Side-chain substitutions in a nanobody against a Thermocrinis DUF1641 protein

The target is a DUF1641 domain-containing protein from Thermocrinis.

Target sequence: MTREYEFGLNLLNKIHEELEALSKVEDRKLAKELTQAVINPIIASAYQIKVGEGPHKDKLLGILFPLIRELRELQDLEKVRALAFELLQTLDGAKEEVSLKEEEKS

Starting nanobody, numbered sequentially rather than by an antibody scheme: EVQLVESGGGLVQPGRSLTLSCAASGFTFNVLAEGWYRQAPGKQRELVAAIVDRYTGYADSVKGRFTISRDNAKNSIYLQMNSLRPEDTALYYCARLVEGPDYGLIEYWGQGTQVTVSS

Predicted starting complex, target first:
Amino acid sequence: MTREYEFGLNLLNKIHEELEALSKVEDRKLAKELTQAVINPIIASAYQIKVGEGPHKDKLLGILFPLIRELRELQDLEKVRALAFELLQTLDGAKEEVSLKEEEKS
Amino acid sequence: EVQLVESGGGLVQPGRSLTLSCAASGFTFNVLAEGWYRQAPGKQRELVAAIVDRYTGYADSVKGRFTISRDNAKNSIYLQMNSLRPEDTALYYCARLVEGPDYGLIEYWGQGTQVTVSS
Repeated sequence: MTREYEFGLNLLNKIHEELEALSKVEDRKLAKELTQAVINPIIASAYQIKVGEGPHKDKLLGILFPLIRELRELQDLEKVRALAFELLQTLDGAKEEVSLKEEEKS
Repeated sequence: EVQLVESGGGLVQPGRSLTLSCAASGFTFNVLAEGWYRQAPGKQRELVAAIVDRYTGYADSVKGRFTISRDNAKNSIYLQMNSLRPEDTALYYCARLVEGPDYGLIEYWGQGTQVTVSS
């Protein structure tokens, strides 16, 4: 696992509450406000994961890039909710693997 | 023309402090992320600290000792390095991740400033 991947993963974890809100969003005004708050961290995280190496990298990128596209358009909130939910589940799996490896090294 | 210029490097004794500066000019696109990297001789370049909007992140080896900050009016970022150790000796680069008009991502790098921590 590289420092770039770790930074990207940690940045996504810092916006966990906003991602949870996106996974449940039904109001377009709220969706726009959430997007404005976190689109840059999401893009930066995707880039750092892409240039790095770590667990679930390909799955994370396969969710992140479509999510970025949907957030820029905000036409299909059902897709935004589904991608945000899938991202949260994938992040939980990646965090568990990272934490397990860090405990073994400590 | 897009330019990043680092300054503030030098030779210091262990336990002392330095502040690195990175001034940017010529940017016409959205800046997504800014950060500091370092490369010691014979080692891979590593991320030290980064800023994305209000969020900051640090390598574990520098947490609690280094602080990244940004001054938007000066189009500059800084790295405050406290409690310097010999293992912090490296060439320090600033970098920017920029989003272009077609959502393409571009990295810009400075030339680097040397930090040497030695007795």

All structures and effects described here are predictions from a structural model, and none has been measured.

1. Is predicted binding increased, decreased or unchanged by L97F in the nanobody's CDR3? Result: Greatly decreased. L97 rests against the target's Y47, and with phenylalanine there the model cannot place the nanobody reliably. The rigid ring may be too bulky for the space beside Y47. The starting design remains the current lead.

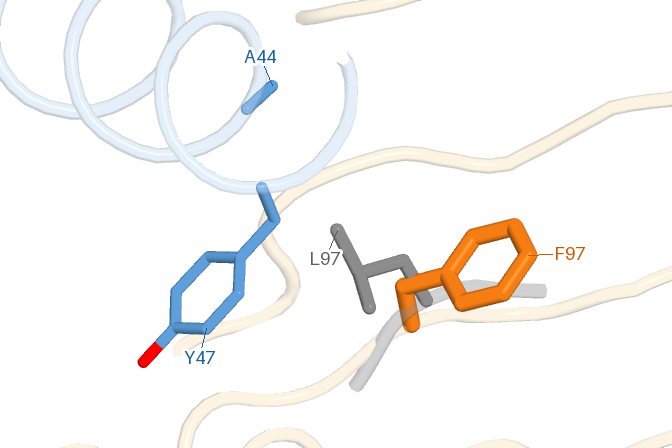
L97F near target A44 and Y47, with the old side chain in grey, the new one in orange and target residues in blue. These views use one predicted model apiece and draw its polar contacts as dashes; a bond that most other predictions lack is treated as absent in the text.

2. Does Y55F in CDR2 favour or disfavour modelled binding? Result: It does neither. Both rings lie against target L11, K14, I15 and P41, suggesting that this largely nonpolar patch has little use for the hydroxyl. Binder R54 gains a hydrogen bond to the backbone of target A37, and binder D60 is no longer near the like-charged target E102, but there is no net benefit. Y55 stays.

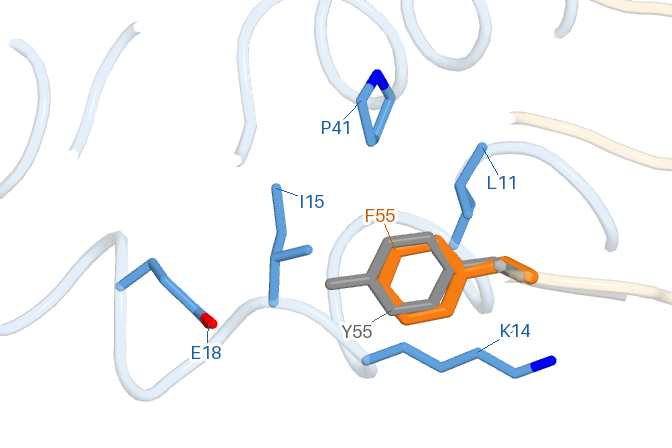
Y55F among target L11, K14, I15, E18 and P41.

3. Would L105Y in CDR3 be a gain or a loss for predicted binding? Result: A large loss. L105 makes hydrophobic contact with target I43 and Y47, whereas the variant has no dependable binding geometry. A longer side chain with a polar tip probably fits this surface poorly, and L105 stays.

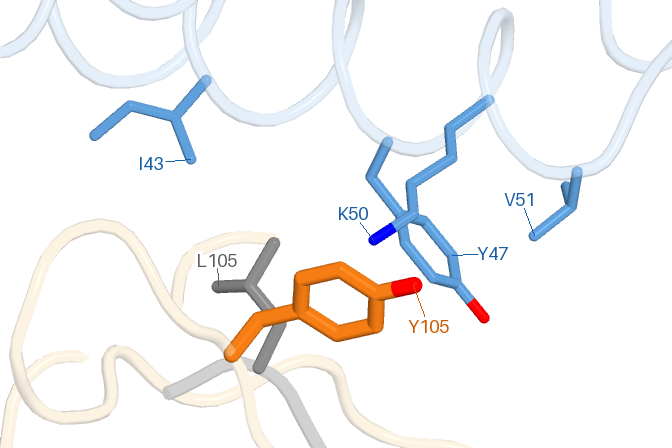
L105Y beside target I43, Y47, K50 and V51.

4. Does D53Y in CDR2 leave expected binding increased, decreased or unchanged? Result: Sharply decreased. D53 only grazes target N40 and P41 in the current lead, yet tyrosine leaves the arrangement of the complex uncertain. A light contact need not mean there is room for a ring. D53 is retained.

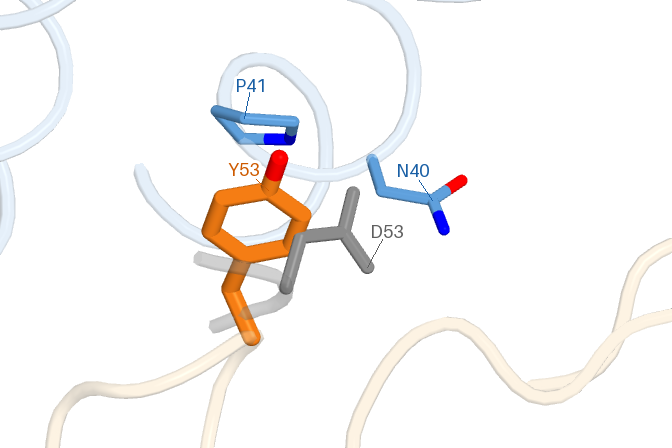
D53Y next to target N40 and P41.

5. Is E99L in CDR3 predicted to favour or disfavour binding? Result: It strongly disfavours binding. E99 forms a salt bridge with target R72, and the leucine variant finds no convincing placement. Leucine offers arginine neither a countercharge nor a side-chain hydrogen bond, a plausible reason for the drop. The variant is set aside.

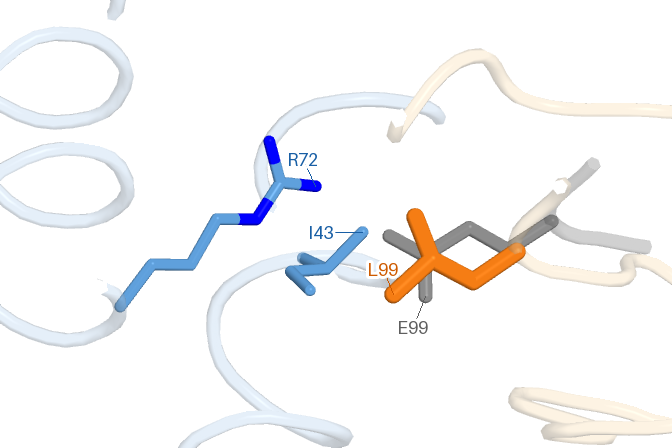
E99L with target I43 and R72.

6. Would V52A in CDR2 be a gain or a loss for modelled binding? Result: A large loss. V52 sits among target F7, L11, P41 and A44, and with alanine the model no longer settles on a trustworthy complex. Removing two methyl groups probably leaves a gap in this hydrophobic cluster. V52 stays.

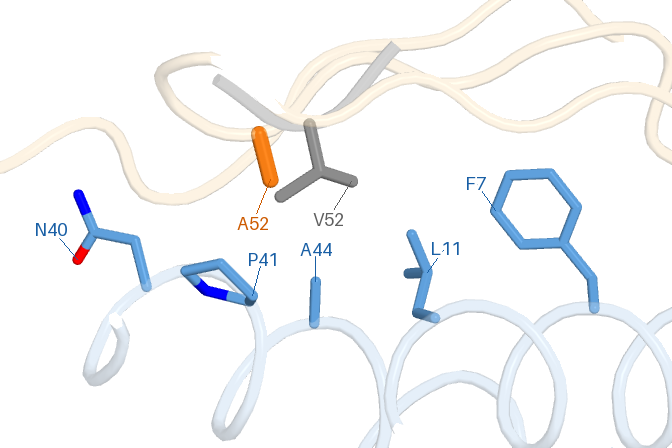
V52A amid target F7, L11, N40, P41 and A44.

7. Is computed binding increased, decreased or unchanged by E99Y in CDR3? Result: Decreased. The salt bridge to target R72 gives way to a hydrogen bond, with the ring lying against R72 and I43. Binder D53 also settles against target N40. These added contacts apparently cannot repay the loss of the charge pair, and E99 stays.

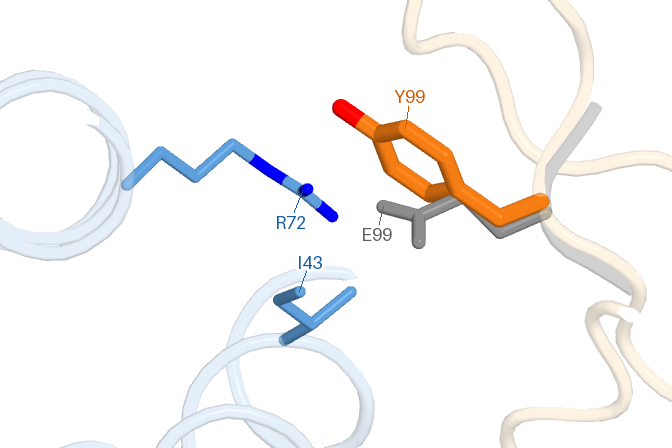
E99Y beside target I43 and R72.

8. Does R54S/Y103L, spanning CDR2 and CDR3, favour or disfavour predicted binding? Result: It strongly disfavours binding. In the current lead, R54 forms a salt bridge with target E18 and Y103 leans on target R72. The variant cannot be positioned with any certainty and is dropped. Losing the charge, the ring or both could be responsible.

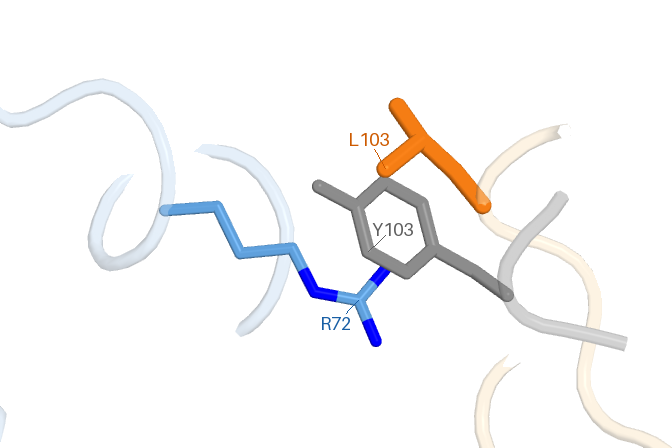
Y103L next to target R72.

9. Would L97V in CDR3 be a gain or a loss for expected binding? Result: A loss. Valine still touches target Y47, and binder D60 moves clear of target E102, so the contacts show no obvious defect. With both smaller valine and larger phenylalanine faring worse, leucine's reach and shape may matter here. L97 is retained.

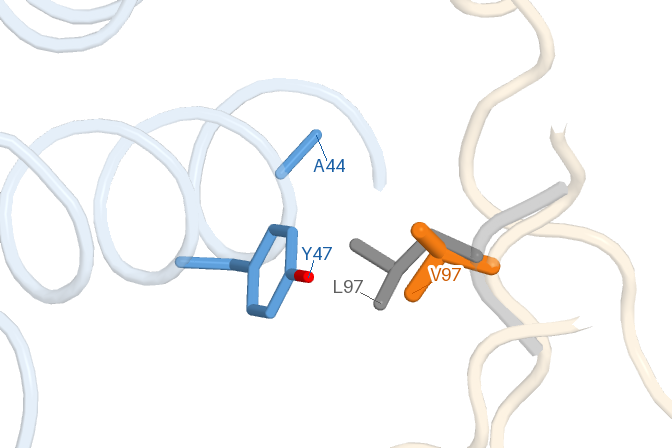
L97V near target A44 and Y47.

10. Does E107M in CDR3 leave predicted binding increased, decreased or unchanged? Result: Increased. E107 lies against target Y47 and hydrogen-bonds to it, while methionine keeps only the packing. A flexible, nonpolar side chain may suit the ring better and avoid the cost of partly burying a charge. The like-charge approach of binder D60 to target E102 also disappears. This variant becomes the current lead.

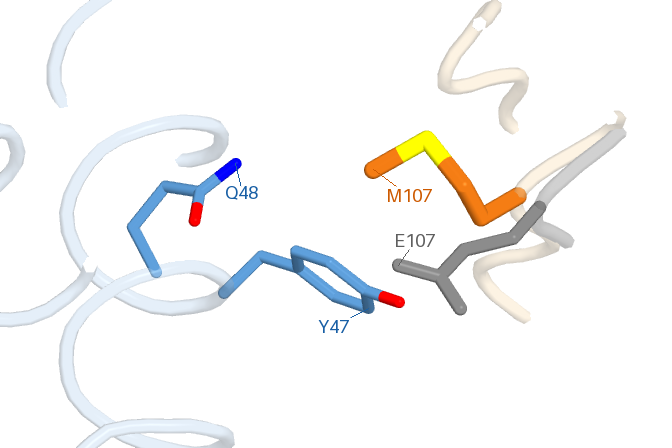
E107M beside target Y47 and Q48.

11. Is D53N/T56P in CDR2 expected to favour or disfavour binding? Result: It strongly disfavours binding. In the current lead, D53 touches and hydrogen-bonds to target N40, whereas asparagine bonds to the backbone of target A37 and meets P41. Proline preserves T56's backbone hydrogen bond to target K14, but binder A59 loses target R3. The shifted contacts or proline's rigidity could be at fault, and neither substitution is kept.

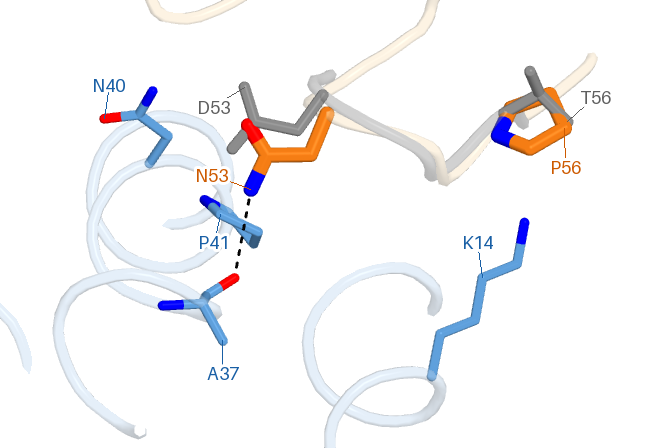
D53N/T56P with target K14, A37, N40 and P41.

12. Would R54L in CDR2 be a gain or a loss for computed binding? Result: A large loss. The salt bridge to target E18 vanishes, leucine finds no lasting partner, and binder A59 parts from target R3. This single substitution suggests that the charge pair is important, which also fits the R54S/Y103L result. R54 stays.

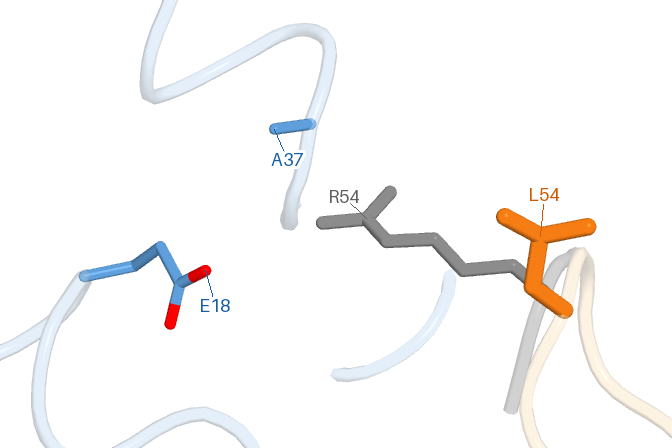
R54L near target E18 and A37.

13. Is modelled binding increased, decreased or unchanged by N30R/T56Y, in CDR1 and CDR2? Result: Increased. N30 only brushes target N40, while the longer arginine hydrogen-bonds to it. At binder position 56, a backbone hydrogen bond to target K14 gives way to a glancing contact. The new bond to N40 is a plausible explanation, but neither substitution is tested alone. Both join E107M in the current lead.

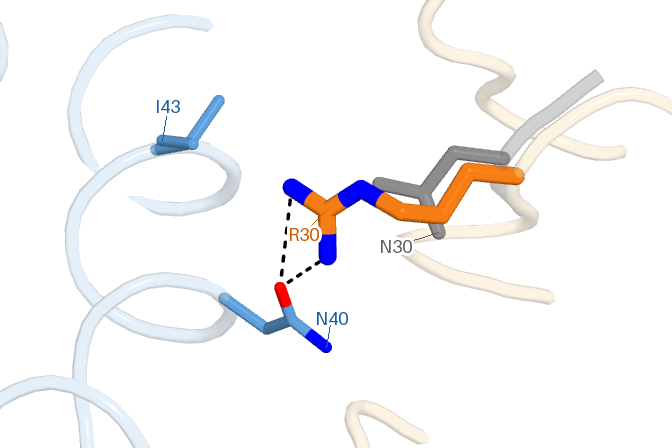
N30R beside target N40 and I43.

14. Does A33Q in CDR1 favour or disfavour predicted binding? Result: It favours binding. Alanine scarcely reaches target A44, whereas glutamine extends to hydrogen-bond with target Q48. Its amide can both donate and accept hydrogen bonds, which probably makes it a good partner for another glutamine. Binder framework residue L47 also gains contact with target E4. A33Q is added to the current lead.

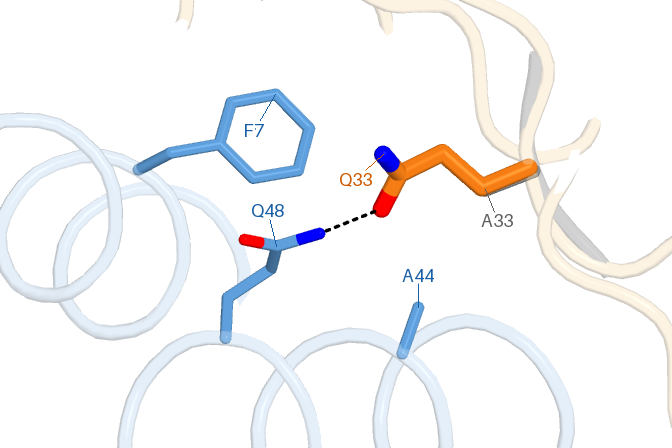
A33Q with target F7, A44 and Q48.

15. Would E99V in CDR3 be a gain or a loss for modelled binding? Result: A loss. Valine gives up the salt bridge to target R72 without making a stable contact of its own, and binder L97 loses touch with target A44. As with leucine and tyrosine, the missing negative charge is the likely cause. E99 stays.

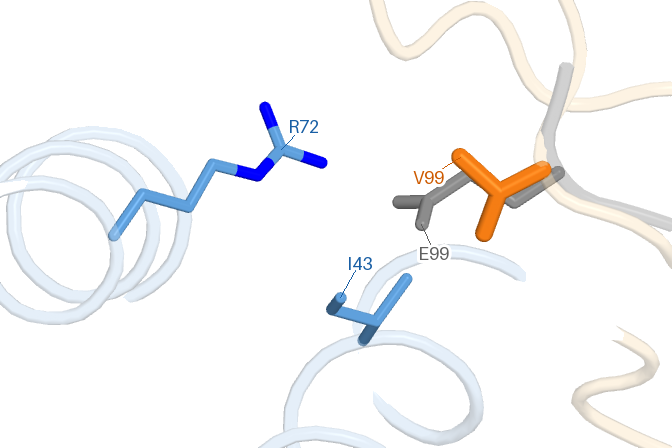
E99V near target I43 and R72.

16. Does L32Y/G57V, in CDR1 and CDR2, leave expected binding increased, decreased or unchanged? Result: Decreased. Tyrosine keeps L32's contacts with target N40 and I43 and adds a hydrogen bond to R72. Valine presses against target F7 and K14, where glycine hardly met F7. However, binder E99 loses its salt bridge to R72, and binder V52 and L47 lose target F7 and E4, respectively. The new side chains may be displacing more useful partners, and neither is kept.

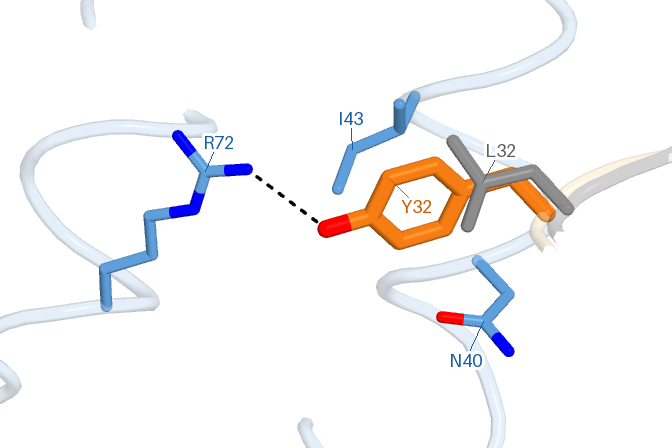
L32Y beside target N40, I43 and R72.

17. Is A59S/L105I, in CDR2 and CDR3, predicted to favour or disfavour binding? Result: It does neither. Serine rests against target R3 as alanine did, and isoleucine takes over leucine's contacts with target I43 and Y47. Both roughly preserve side-chain size, which may be why the pair is tolerated. The current lead keeps A59 and L105.

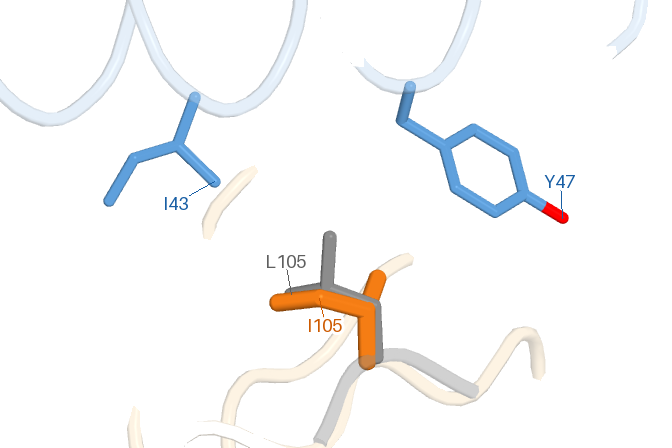
L105I next to target I43 and Y47.

18. Would D53Y, now made in CDR2 of the current lead, be a gain or a loss for predicted binding? Result: A loss. Aspartate's packing and hydrogen bond with target N40 are exchanged for contact with target A37, and binder L47 separates from target E4. Tyrosine fares poorly in both backgrounds, suggesting that the ring is a bad fit beside N40. D53 stays.

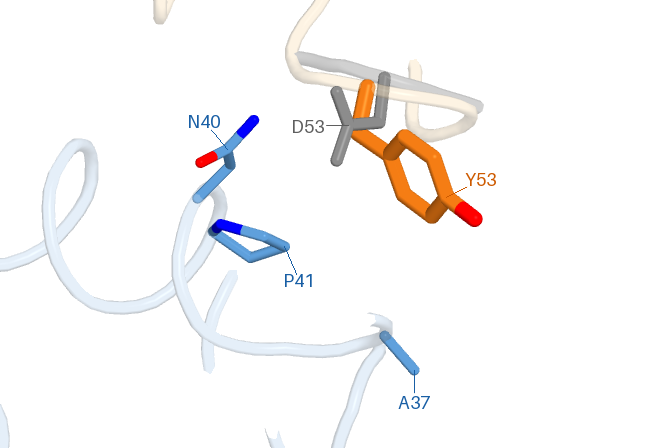
D53Y with target A37, N40 and P41.

19. Is computed binding increased, decreased or unchanged by Q33Y/M107S, in CDR1 and CDR3? Result: Greatly decreased. Tyrosine maintains a hydrogen bond to target Q48 and adds packing against Q48 and F7, but serine all but loses methionine's contact with target Y47. Binder L47 and L97 also lose target E4 and A44, respectively. Uncovering Y47, crowding by the new ring or both could explain the drop. The variant is set aside.

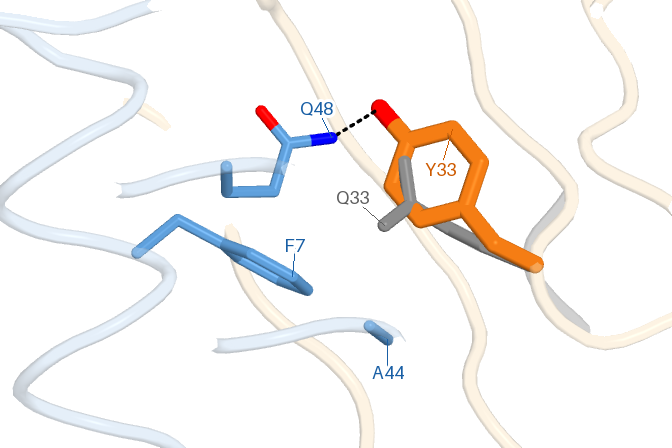
Q33Y among target F7, A44 and Q48.

The best design overall is variant 14, which carries N30R/A33Q/T56Y/E107M. It is predicted to bind far better than the starting nanobody, and its interface is modelled with confidence.

Final sequence: EVQLVESGGGLVQPGRSLTLSCAASGFTFRVLQEGWYRQAPGKQRELVAAIVDRYYGYADSVKGRFTISRDNAKNSIYLQMNSLRPEDTALYYCARLVEGPDYGLIMYWGQGTQVTVSS

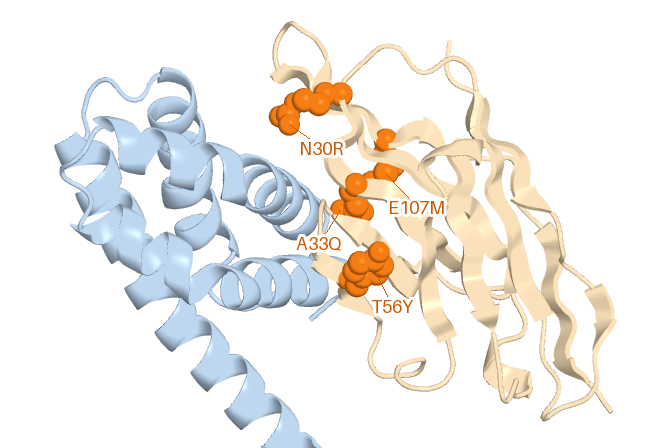
The final complex, with the target in pale blue, the nanobody in pale orange and the side chains that differ from the start as orange spheres.

What does this target want from a binder? The predictions favour closely fitted hydrophobic side chains on its helices. Binder V52 sits among target F7, L11, P41 and A44, and a ring at binder position 55, either tyrosine or phenylalanine, covers the patch around target L11 and I15. Target Y47 is best served by leucine at binder position 97, methionine at 107 and leucine at 105, where isoleucine is tolerated alongside A59S.

Around that packing, the predictions favour two salt bridges, binder R54 to target E18 and binder E99 to target R72, along with glutamine at binder position 33 to reach target Q48. In the final model, binder D53 and R30 hydrogen-bond to target N40, and binder Y56 shows the backbone bond to target K14 again, although R30 and Y56 are supported only as a pair. Binder framework residues also take part, with E46 pairing with target R3 and L47 meeting target F7, but their importance is untested.

The predictions argue against removing the charge at binder position 54 or 99, trimming V52 or L97, and putting bulky rings at 53, 97 or 105. They also warn against trading an established salt bridge for extra contacts, since a variant can touch the target in new places and still be predicted to bind less well.